Designing an antibody Fv against a lipocalin-like protein

Our target was a lipocalin-like domain-containing protein from an unclassified member of the Desulfobacterales, possibly just one domain of it. The site combined an acidic loop, basic side chains on strands, and a partly hydrophobic loop. Every structure and every binding outcome here was computed rather than measured.

Target sequence: MKTFKIALFLVLMTILQTGCGTMNNAPGGNVPEDIRRVFVGMWEGEYVDHEGNLLRTWMQNRSEDGTYTIVFFHHTEEGIYKSTQKGKWWIDRHRFYEIAPDVMEEPEIYRFEILSENEIRFRSIVKDYEFIDRRIQDCHDVETI

Starting Fv: VH: QVQLLESGAVLARPGTSVKISCKASGFTISNYSIHWVKQRPGQGLEWIGGNSEDNGELMYDPKFQGRVTITADTSTSTVFMELSSLRSEDTAVYYCARLNKGRFKYWGQGTLVTVSS VL: DIQMTQSPSSLSASVGDRVTITCKASQDISERLSWYQQKPEKAPKSLIYYADILEDGVPSRFSGSGSGTDYTLTISSLQPEDFATYYCLQSLSTPYTFGGGTKVEIK

Residues are numbered sequentially along each chain. The binder's are marked heavy or light, and the rest are the target's. At the start, heavy CDR-H3 faced E105, E106 and E108, while light CDR-L2 lay against R95 and I125.

Mutant 1. We began with heavy K105→R in CDR-H3, where the lysine formed a salt bridge with E106. In silico, the swap left affinity about unchanged. Arginine kept the charge but only grazed E106, suggesting that this particular bridge was not decisive. We kept the starting Fv as the working design.

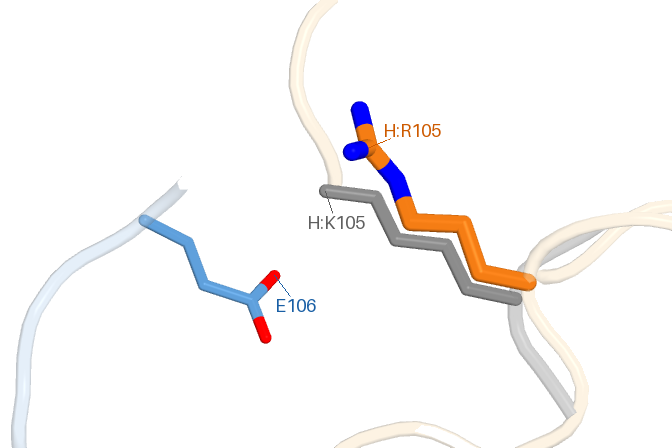
Heavy K105→R beside E106, with the old side chain gray, the new one orange and the target blue. These views use one predicted model apiece and draw its polar contacts as dashes; a bond that most other predictions lack is treated as absent in the text.

Mutant 2. Heavy K101→Q replaced a CDR-H3 lysine that bridged to E106 and E108 and rested against E108 and V126. Predicted engagement intensified, and this became the working design. Glutamine hydrogen-bonded to E106 and the P107 backbone, still touching V126. A neutral amide may suit this partly hydrophobic spot because it satisfies polar groups without the cost of stripping water from a charge.

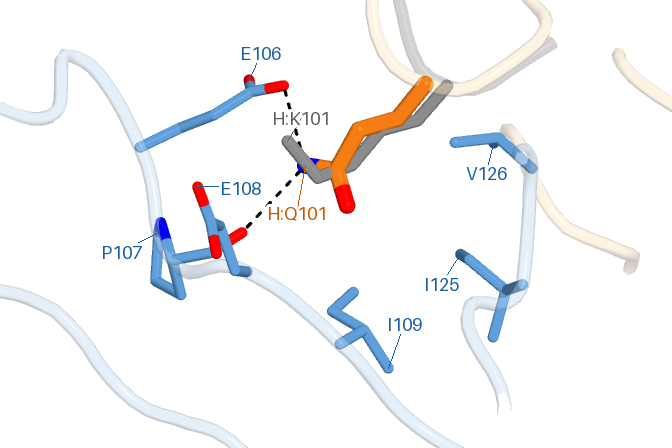
Heavy K101→Q among E106, P107, E108, I109, I125 and V126.

Mutant 3. Heavy N100→G removed a CDR-H3 side chain that merely brushed E105 and E106. Computed affinity declined sharply relative to the working design. Glycine made no lasting contact, and neighboring heavy Q101 lost its hydrogen bond to E106. Perhaps asparagine had been holding the loop in shape, so we kept it.

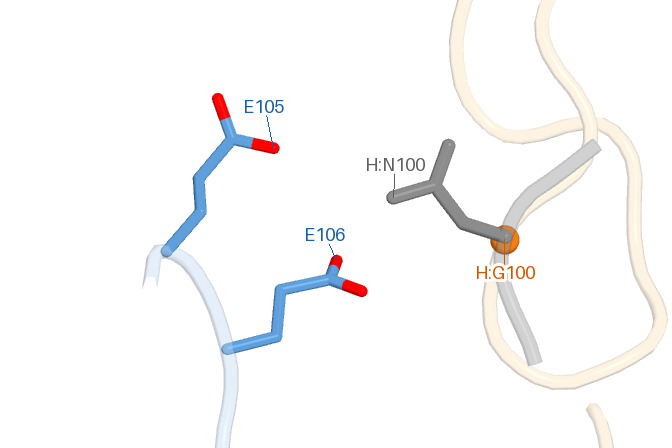
Heavy N100→G near E105 and E106.

Mutant 4. Here we combined heavy R98→L, N100→T and R103→K. The arginines had bridged to E105 and E106 respectively, with the asparagine at the edge of both. Predicted recognition was far poorer, and we dropped the set. No reliable pose emerged. Losing a charge opposite the acidic loop may have hurt, but the swaps could not be separated.

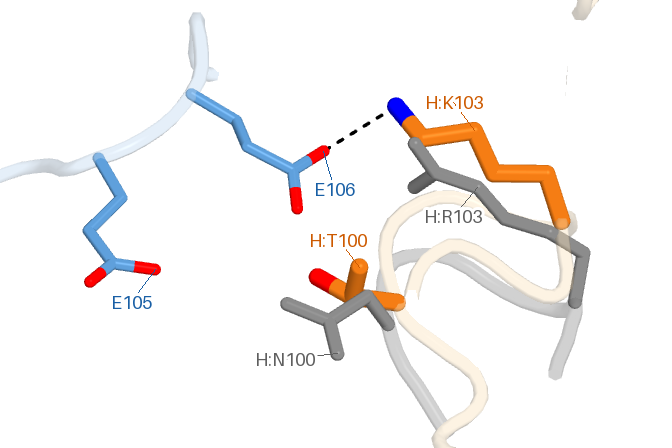
Heavy N100→T and R103→K with E105 and E106.

Mutant 5. Heavy T28→I altered a CDR-H1 residue with no stable target contact. Afterward, expected affinity was about the same, and the working design stood. Isoleucine also stayed clear of the target, and although light R32 stopped leaning on I125, that seemed to matter little.

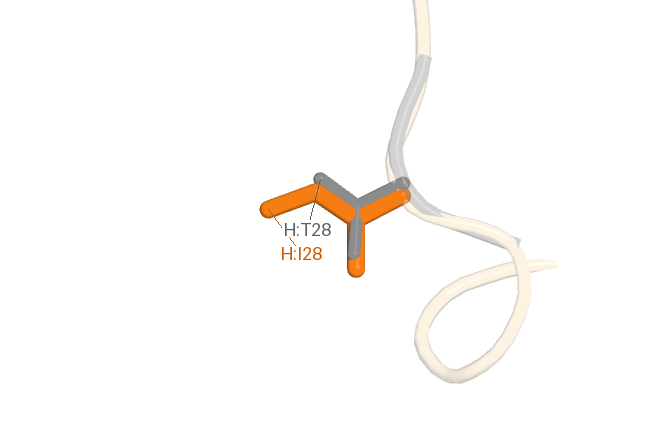
Heavy T28→I, with the old binder laid onto the new pose and no target residue close enough to draw.

Mutant 6. Next came heavy R103→T with light R32→H and D52→E. Heavy R103 had paired with E106, light R32 in CDR-L1 with I125 and its backbone, and light D52 in CDR-L2 with R93 and R95. The model had this mutant binding far less tightly, so none was kept. Its pose was uncertain, though disturbing salt bridges from both chains was a plausible cause.

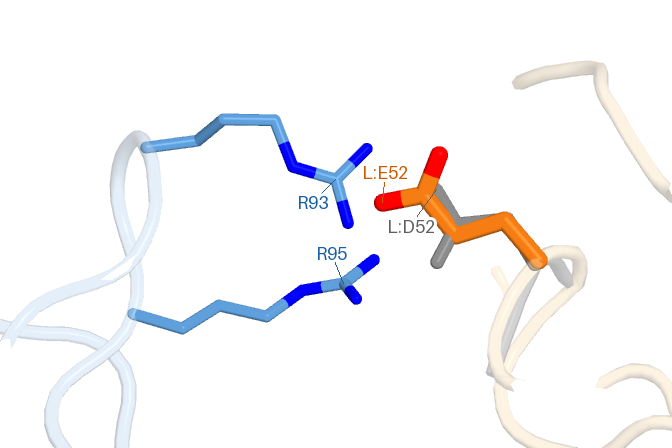
Light D52→E with R93 and R95, the variant laid onto the earlier design's pose.

Mutant 7. This one carried heavy Y32→F, N100→Y and Q101→D. Heavy Y32 in CDR-H1 had hydrogen-bonded to E105, heavy N100 skimmed the acidic loop, and heavy Q101 contacted E106, P107 and V126. In silico, the swaps greatly lowered affinity and were discarded. No dependable pose appeared, but the lost hydroxyl, added bulk or acid facing glutamates could each have contributed.

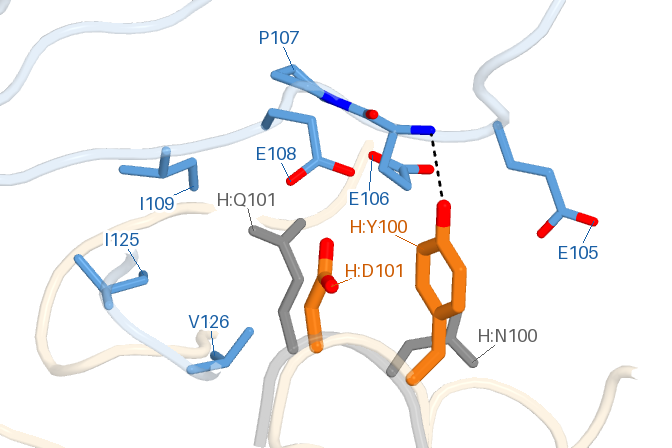
Heavy Q101→D and N100→Y near the E105 to I109 stretch, I125 and V126.

Mutant 8. We tried heavy Q101→K and F104→L with light E31→D. The glutamine had bonded to E106 and P107, the phenylalanine had no lasting contact, and the glutamate bridged to R95. Predicted engagement faded, leaving the working design in place. Lysine regained E106 and E108, leucine stayed off the target, and aspartate paired with R111 instead. Given mutant 2, the lysine was probably partly responsible.

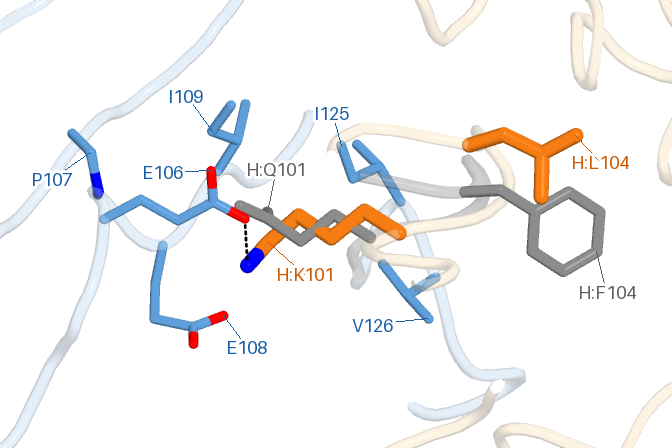
Heavy Q101→K and F104→L near the E106 to I109 stretch, I125 and V126.

Mutant 9. Heavy T28→I, away from the interface, returned with light S30→D and R32→I. Light S30 had a backbone hydrogen bond to R111, and light R32 contacted I125 and its backbone. Computed affinity improved over the working design, and we carried all three forward. Aspartate formed a salt bridge with R111, isoleucine grazed I125, and heavy I28 remained out of contact. Since the heavy swap alone had been neutral, the likely explanation was a less positive CDR-L1 facing R111.

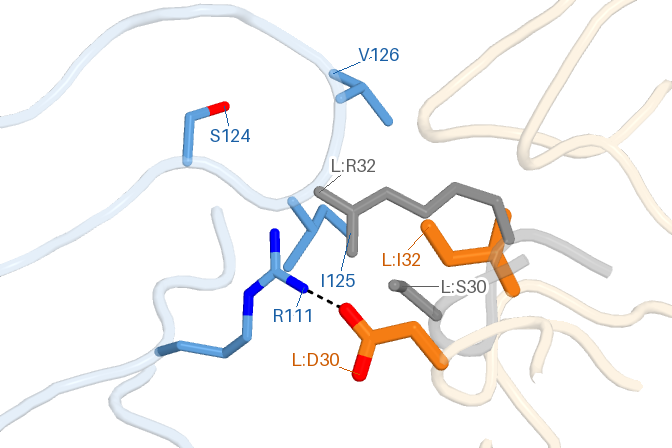
Light R32→I and S30→D with R111, S124, I125 and V126.

Mutant 10. Light L92→Y changed a CDR-L3 residue that had no settled contact. Predicted recognition was essentially intact, and we kept leucine. The pose shifted and light Y50 gained a hydrogen bond to R111, but the tyrosine itself found no partner.

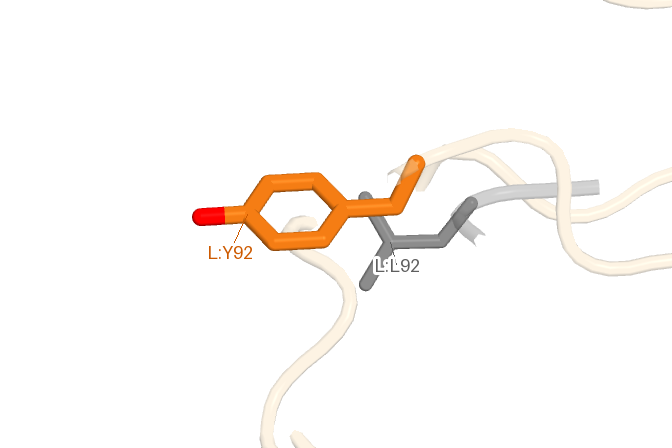
Light L92→Y, with no target residue close enough to draw.

Mutant 11. Heavy E53→D came with light Y50→Q and I53→W. The CDR-H2 glutamate had brushed V126 and K127. Light Y50 lay against I109 and I125 with a backbone bond to R95, and light I53 touched Y97. Afterward, expected affinity was far lower, and we set these aside. The pose was unresolved, though reshaping the hydrophobic face of CDR-L2 may have spoiled the fit.

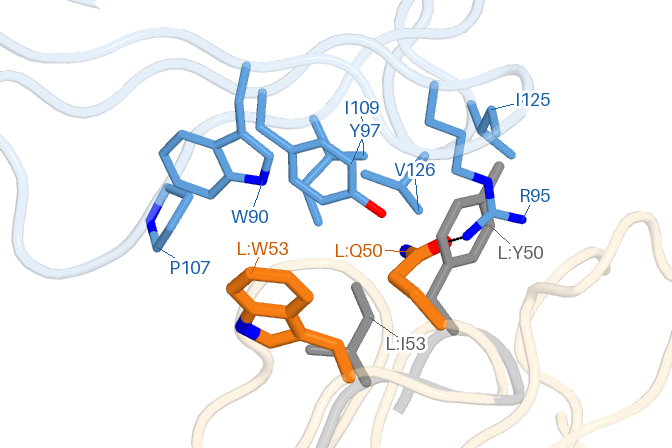
Light Y50→Q and I53→W among W90, R95, Y97, P107, I109, I125 and V126.

Mutant 12. We combined heavy D54→Q with light E31→N and L92→Y. Heavy D54 had contacted K127 and D128, light E31 had bonded to H94 and R95, and light L92 was free. The mutant was predicted to bind more tightly and became the working design. In a shifted pose, glutamine touched V126 and bonded to the K127 backbone, tyrosine settled against K127 with a backbone hydrogen bond, and asparagine lost contact. Heavy Q101 and light I32 also closed on the I125 to K127 loop. That grip apparently outweighed the lost salt bridges, though the tyrosine alone had not sufficed.

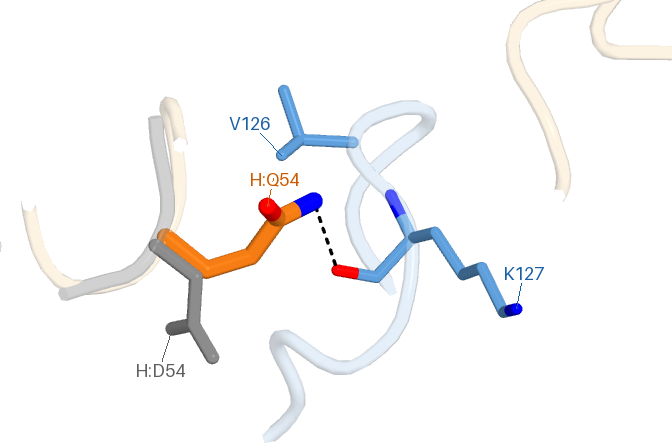
Heavy D54→Q with V126 and K127, the old binder laid onto the new pose.

Mutant 13. Heavy K105→R joined light N31→E and I32→R. The lysine had bridged to E106, the asparagine was free, and the isoleucine rested on K127. In silico, these swaps lowered affinity, and we left them behind. Heavy R105 kept the bridge and light E31 bridged to R95 and R111, but light R32 put positive charge beside R111. The pose moved and heavy Q54 lost its K127 bond. Repulsion and a looser grip probably outweighed the added bridges.

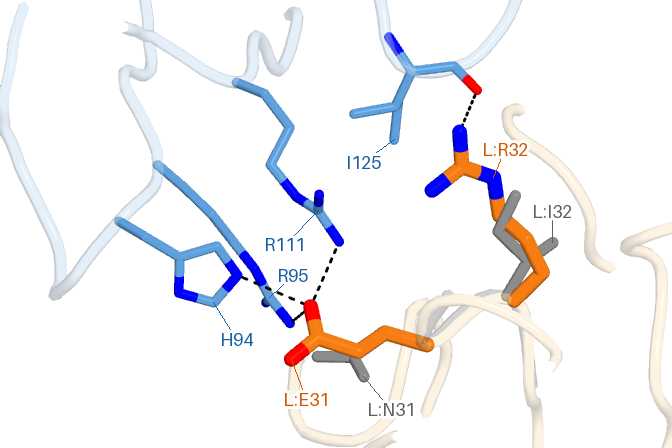
Light I32→R and N31→E with H94, R95, R111 and I125, the old binder laid onto the new pose.

Mutant 14. Heavy Q101→W came with light Y50→M and Y92→Q. Heavy Q101 had bonded to E106 and the P107 and I109 backbones, light Y50 lay against R95, R111 and I125, and light Y92 held K127. Predicted engagement faded steeply, so the working design stayed. With no trustworthy pose, we could only suspect crowding by tryptophan or the loss of the tyrosine rings.

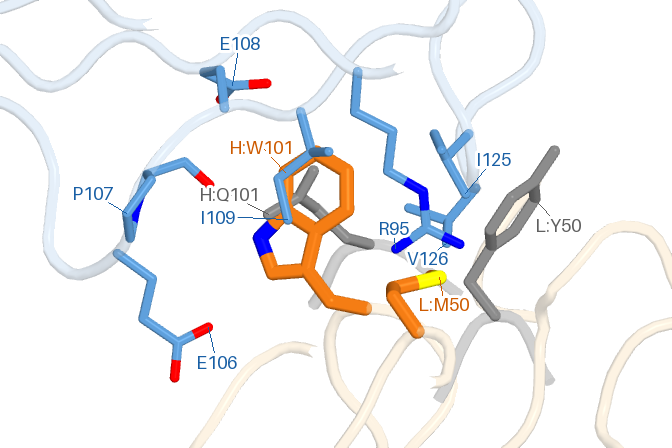
Heavy Q101→W and light Y50→M near R95, the E106 to I109 stretch, I125 and V126.

Mutant 15. We made heavy Y32→R with light I32→V and Y50→N. Heavy Y32 had grazed E105, light I32 touched K127, and light Y50 contacted R95, R111 and I125. Computed affinity declined relative to the working design, which we retained. Arginine bridged to E105 and asparagine hydrogen-bonded to R95 and the I125 backbone, but valine only skimmed I125 and V126. The pose shifted, and heavy Q54 and Q101 left V126. The new polar contacts seemingly could not repay the lost packing.

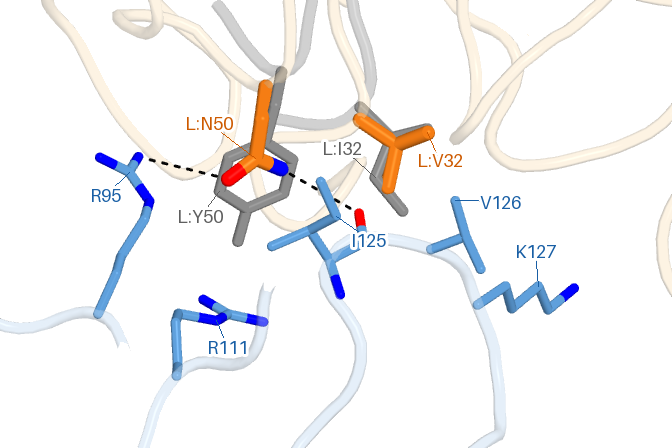
Light Y50→N and I32→V with R95, R111, I125, V126 and K127.

Mutant 16. Heavy Q101→D, by itself, replaced the glutamine linking E106, P107 and I109 with I125 and V126. Predicted recognition was far poorer, and glutamine stayed. Aspartate sat close to the like-charged E106, the pose moved, and heavy Q54 and light Y92 lost their hydrogen bonds to K127. Repulsion here probably unsettled the wider interface.

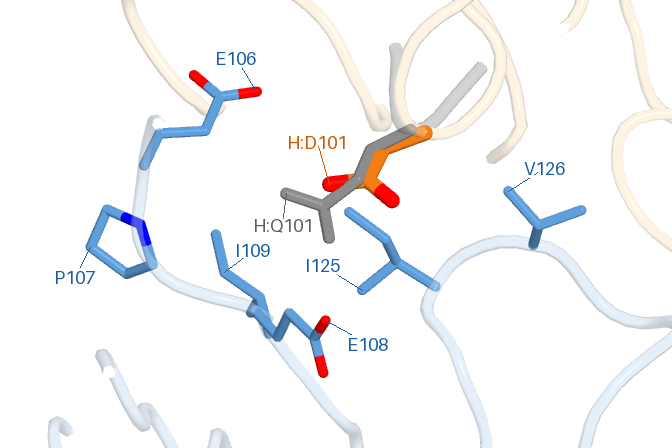
Heavy Q101→D among E106, P107, E108, I109, I125 and V126.

The best design overall was mutant 12, with a confidently modelled interface and far better predicted binding than the start. It carried heavy T28→I, D54→Q and K101→Q, and light S30→D, E31→N, R32→I and L92→Y.

Final Fv: VH: QVQLLESGAVLARPGTSVKISCKASGFIISNYSIHWVKQRPGQGLEWIGGNSEQNGELMYDPKFQGRVTITADTSTSTVFMELSSLRSEDTAVYYCARLNQGRFKYWGQGTLVTVSS VL: DIQMTQSPSSLSASVGDRVTITCKASQDIDNILSWYQQKPEKAPKSLIYYADILEDGVPSRFSGSGSGTDYTLTISSLQPEDFATYYCLQSYSTPYTFGGGTKVEIK

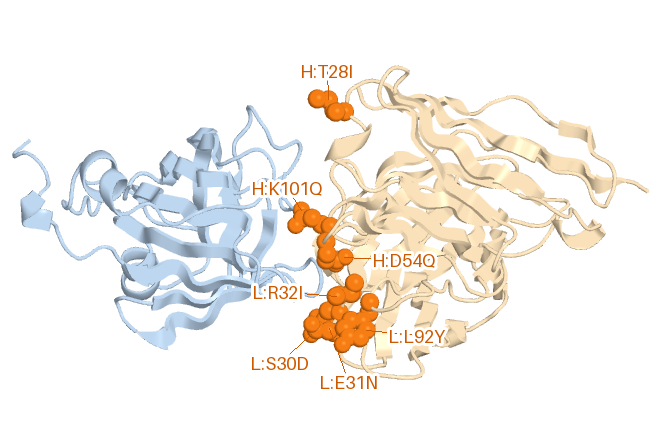
The final complex, target pale blue and binder pale orange, with side chains that differ from the start as orange spheres.

So what did this target want? The predictions favored positive side chains at heavy 98, 103 and 105 facing E105 and E106, and acids at light 30 and 52 facing R111 and R95. Between them, they favored neutral glutamine at heavy 101, with asparagine retained beside it at heavy 100. The best design covered I109 and the I125 to K127 loop with light Y49, Y50, I53, I32 and Y92 and heavy Q54, although these were judged mostly in groups or not varied. The predictions argued most clearly against an acid at heavy 101 or glycine at heavy 100, and more tentatively against arginine at light 32, losing the ring at light 50, or trading close packing for extra salt bridges.